# A nanobody against a Mycena DUF6593 protein

The target is a DUF6593 domain-containing protein from the fungus Mycena. Its site is a stretch of strands and adjoining loops, rich in threonine and small hydrophobic residues. The binder is a nanobody, numbered sequentially along its chain. Every structure and binding effect described here is computed, not measured.

Target sequence: MSIALTFVDENLLESAVVGPEGTAHYTTTTTSGLRGHKITTITAAGGLVGSINWREKLFIINNVERKRDDLHSRKSGLLNPTYEWKWDDKAYEFKYSLKELLVSPATGDTADIVRFTIYHPHLFHDNERAILCFPRPIQDEVERMFLLMAILYTEITRQEIEAATGA

Starting nanobody: QVQLVETGGGLVQPGGSLRLSCAASGFTFSDYSFGWARQVPGKGLEWVSYIYASGKTYYQDSVKGRFTISRDNAKSTVYLQMNSLKPEDTAVYYCATVNPDPSGRGALASWGQGTQVTVSS

## CDR3 and its neighbors

The first step substitutes A to Q at position 109 in CDR3, where alanine grazes target V49. The prediction is sharply reduced binding. No reliable pose emerges; the longer, polar side chain may be hard to accommodate.

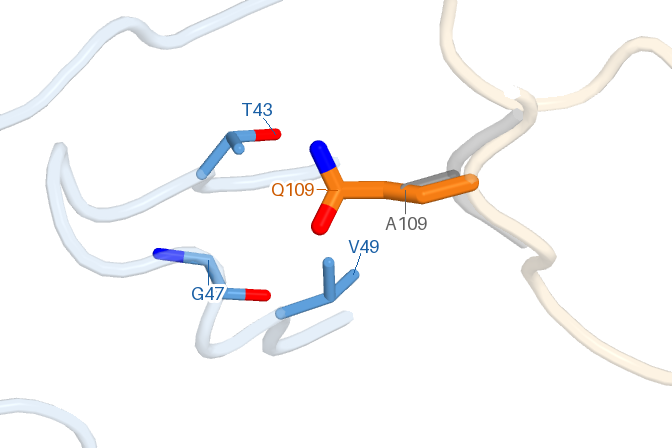
A to Q at 109, overlaid on the earlier pose near target T43, G47 and V49, with the old side chain gray, the new orange and target residues blue. Throughout, dashed lines are the polar contacts of just the one model drawn; the text follows the consensus of the predictions, so the two can differ.

Next come V to P at position 98 and P to I at position 100, whose original residues rest on target T41 and L34, respectively. This binder is predicted to stick far worse than the working design. Its placement is uncertain, and moving a proline may reshape CDR3.

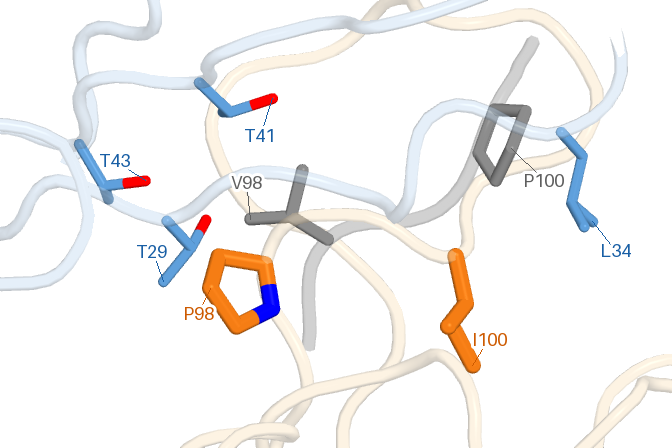
V to P at 98 and P to I at 100, with target T29, L34, T41 and T43.

The following step pairs Y to L at position 58 with R to Y at position 105. Binder Y58 covers target A16, V18 and A24 and hydrogen-bonds to the backbone of G22 and A24. Binder R105 lies against target L58, forms a salt bridge with E65 and bonds to N53 through its backbone. Compared with the working design, predicted affinity falls steeply. No dependable pose remains, and either substitution could be responsible.

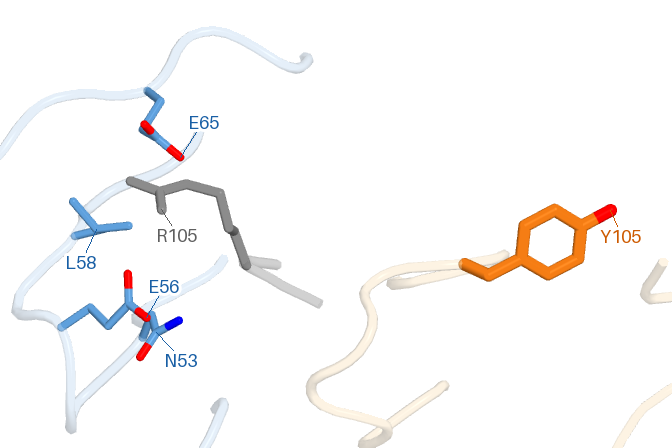
R to Y at 105, overlaid on the earlier pose near target N53, E56, L58 and E65.

P to I at position 100 now comes alone, replacing the proline on target L34. The computed verdict is enhanced binding, and this becomes the working design. I100 settles on target T31 and I39, a plausible match for a branched hydrocarbon, while binder Y50 gains contact with T29 and Y52 loses a hydrogen bond to T28. The earlier paired loss therefore probably involves proline at 98.

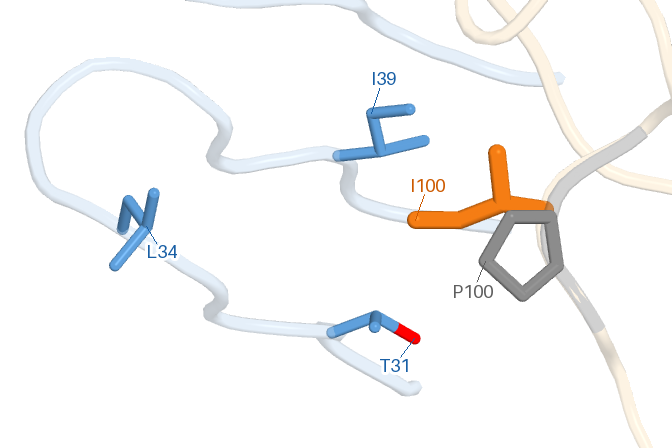
P to I at 100, with target T31, L34 and I39.

## CDR1 and CDR2 along the strands

S to D at position 33 changes a CDR1 serine that just reaches target T29. The variant is expected to stick far worse than the working design. It has no settled pose; a partly buried charge may be the cost.

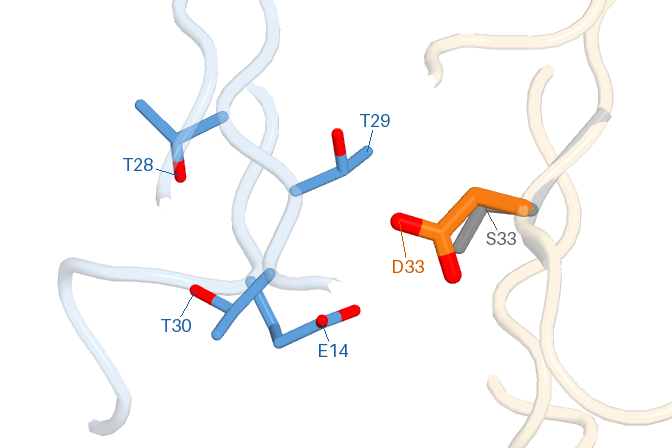
S to D at 33, overlaid on the earlier pose near target E14, T28, T29 and T30.

Another step combines S to V at position 33 with Y to Q at position 59, where the old residues brush target T29 and G22, respectively. Against the working design, modelled affinity drops heavily. The pose is unresolved, and such light contacts do not explain the loss.

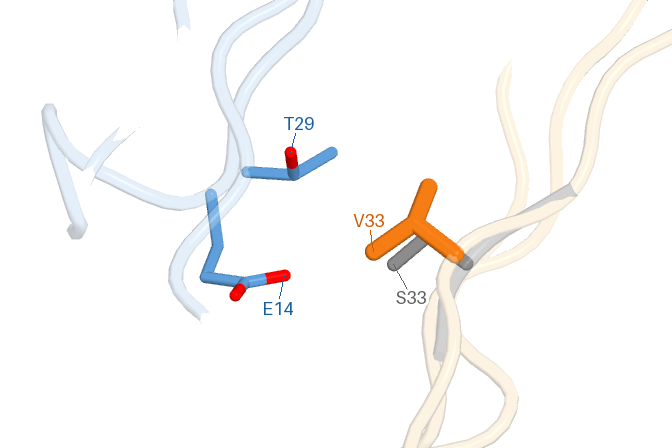
S to V at 33, overlaid on the earlier pose near target E14 and T29.

CDR2 then takes Y to W at both positions 52 and 58. Binder Y52 lies on target E14, S15 and T29, Y58 covers A16, V18 and A24, and both hydrogen-bond to the target's backbone. Binding is predicted to improve, and both substitutions are kept. W52 extends onto target A16 and bonds to E14 and the backbone of T28, while W58 covers the same patch without tyrosine's bonds. Binder S33 also gains a hydrogen bond to target T29. Broader rings may suit these small side chains, though neither substitution earns separate credit.

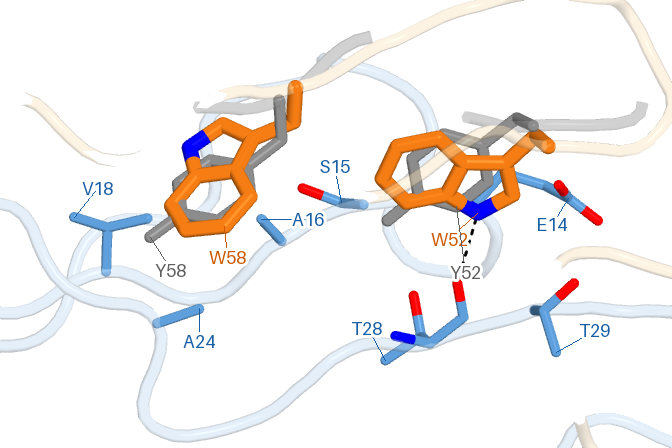
Y to W at 52 and 58, with target E14, S15, A16, V18, A24, T28 and T29.

Y to I at position 50 replaces a ring resting on target T27. This binder is predicted to hold much more weakly than the working design. I50 still meets T27, but binder V98 slides from target T41 to T29, and the hydrogen bonds from binder S33 to T29 and binder D61 to G22 disappear. The ring probably keeps its neighbors in register.

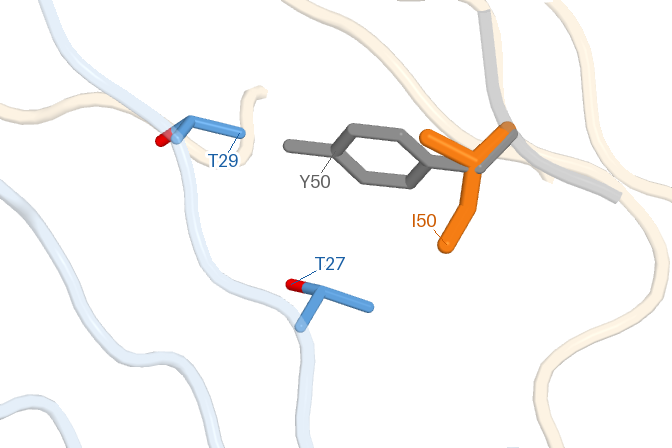
Y to I at 50, with target T27 and T29.

## The three loops and their target patches

G to F at position 104 accompanies A to E at position 109. The glycine skims target I39 and N53, and the alanine V49. Relative to the working design, computed affinity suffers a large loss. No trustworthy pose results; added bulk, added charge or lost glycine flexibility could each contribute.

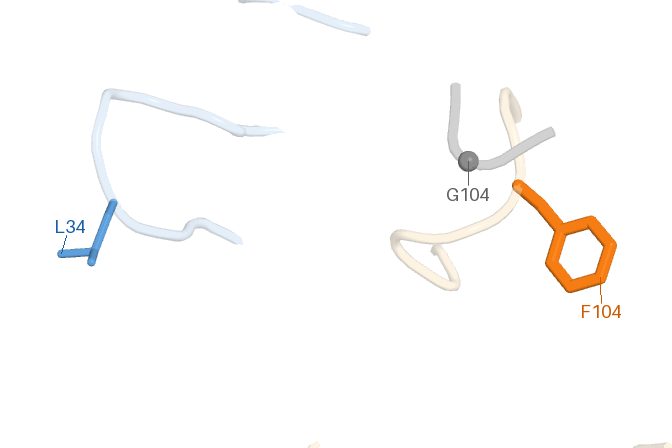
G to F at 104, with target L34.

The next pair is S to L at position 33 and K to R at position 56. The serine hydrogen-bonds to target T29; the lysine forms a salt bridge with target D9 and bonds to the backbone of E14. The prediction is stronger binding, so both carry forward. L33 packs against T29, and R56 preserves lysine's interactions. Binder W47 gains a bond to the backbone of target A45, and W58 reaches V8. Closer nonpolar packing may help, but the contributions are not separated.

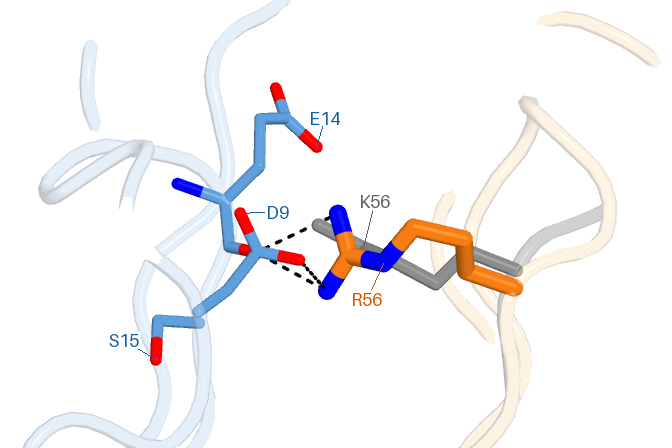
K to R at 56, with target D9, E14 and S15.

L to Q at position 33 alters that contact with target T29. The binder is expected to stick less well than the working design. Q33 keeps the packing and adds a hydrogen bond to T29, but binder W47 loses its bond to target A45. The new bond may not repay the cost of taking an amide out of water.

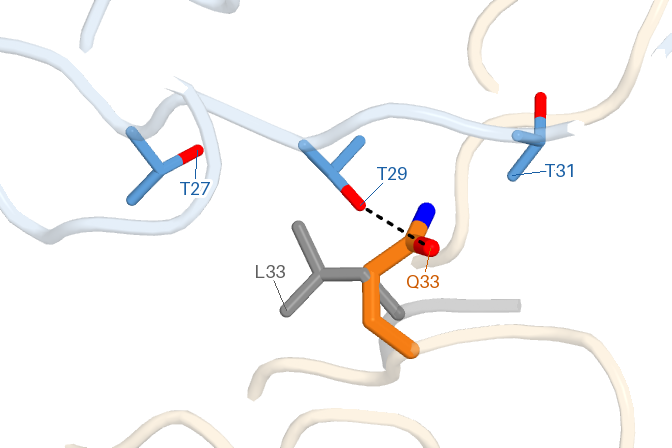
L to Q at 33, with target T27, T29 and T31.

R to N at position 56 comes with I to N at position 100. The arginine engages target D9 and E14, and the isoleucine now sits on target G33 and I39. Predicted affinity falls below that of the working design. N56 only grazes D9, and N100 scarcely reaches T31 and I39. Losing the salt bridge and losing hydrophobic packing are both plausible causes.

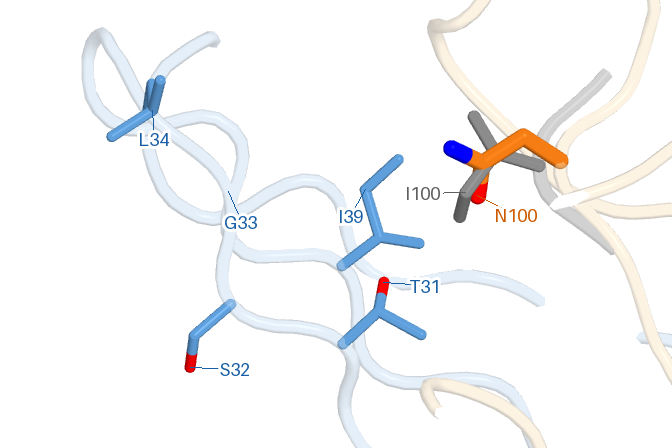
I to N at 100, with target T31, S32, G33, L34 and I39.

L to I at position 33 and V to I at position 98 change the residues against target T29 and T41, respectively. The modelled result is much weaker binding, with no convincing pose. Both substitutions preserve hydrophobic character, suggesting that exact shape matters in at least one place.

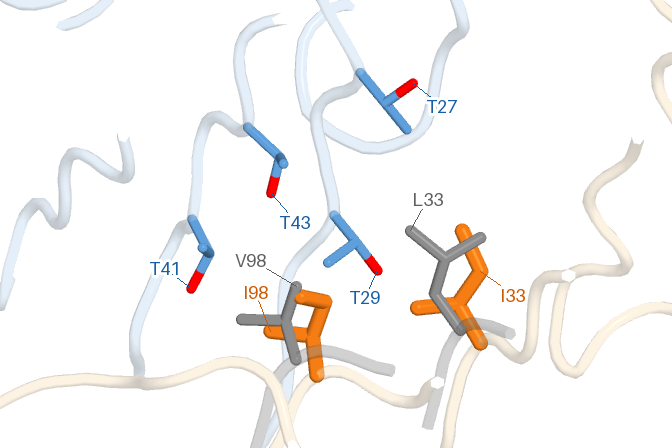
L to I at 33 and V to I at 98, with target T27, T29, T41 and T43.

## The CDR2 aromatic patch and the CDR3 tip

W to Y at position 58 restores the starting residue where tryptophan spans target V8, A16, V18, T23 and A24. This binder is predicted to stick far worse than the working design, and its pose is uncertain. Tyrosine serves in earlier designs, so the need for the larger ring probably depends on the surrounding substitutions.

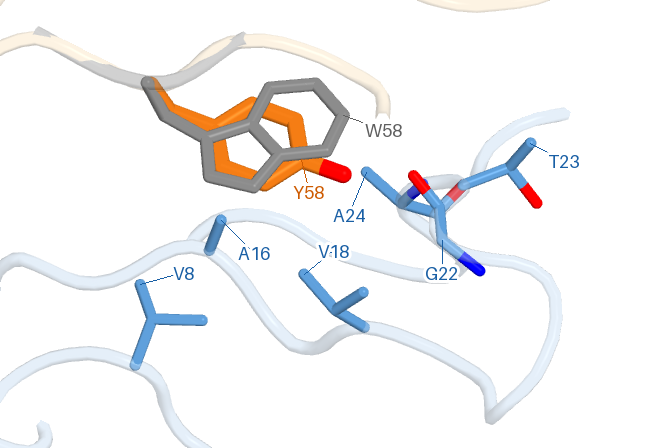
W to Y at 58, overlaid on the earlier pose near target V8, A16, V18, G22, T23 and A24.

S to V at position 103 joins G to K at position 104. Both old residues skim target L34, the glycine also approaching G33, H37, I39 and N53. Compared with the working design, expected affinity declines. V103 finds no lasting partner, and K104 merely brushes target I60, N63 and E65. Larger side chains may displace the loop tip.

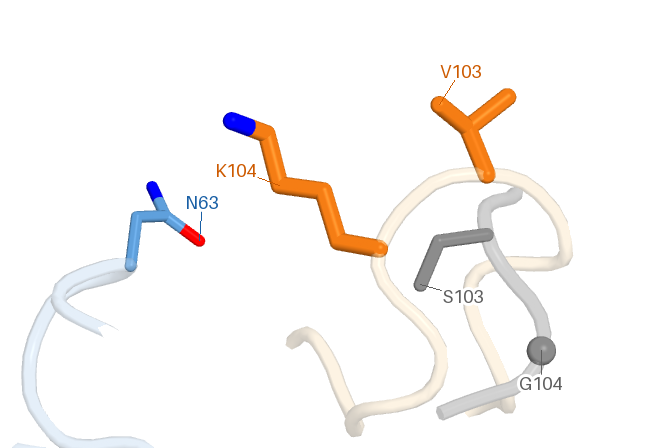
S to V at 103 and G to K at 104 near target N63, with the old binder overlaid on the new pose.

R to Y at position 105, on its own, replaces the arginine that touches target N53 and L58 and pairs with E65. Predicted binding drops sharply. Y105 keeps the backbone bond to N53 and packs on target E56 and L58, but the salt bridge vanishes and the pose shifts. The charge pair probably anchors CDR3, which may also help explain the earlier loss with this substitution.

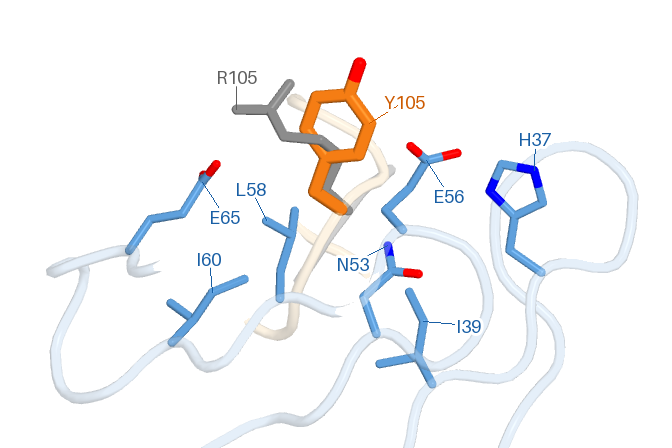
R to Y at 105, with target H37, I39, N53, E56, L58, I60 and E65.

## The whole interface

The best design carries L33, W52, R56, W58 and I100. It has a confidently modelled interface and is predicted to bind far better than the start.

Final nanobody: QVQLVETGGGLVQPGGSLRLSCAASGFTFSDYLFGWARQVPGKGLEWVSYIWASGRTWYQDSVKGRFTISRDNAKSTVYLQMNSLKPEDTAVYYCATVNIDPSGRGALASWGQGTQVTVSS

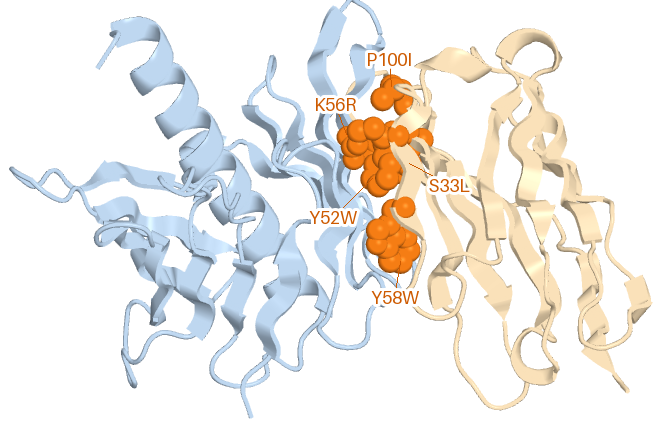
The final complex, with the target pale blue, the binder pale orange and side chains that differ from the start as orange spheres.

The predictions favor broad aromatics in CDR2: Y50 on target T27, W52 on E14 to A16, and W58 across the patch around V18. They favor positive charges at binder 56 and 105, facing target D9 and E65. Between these, they favor fitted hydrocarbons: L33 on target T29, V98 on T41 and I100 on G33 and I39. Binder W47, D61 and A107 add hydrogen bonds to target A45, G22 and S51.

They disfavor aspartate or glutamine at binder 33, glutamine at 109, smaller replacements for the rings at 50 and 58, and tyrosine at 105. On the weaker evidence of paired substitutions, they also argue against changing V98 or enlarging the CDR3 tip at 103 and 104.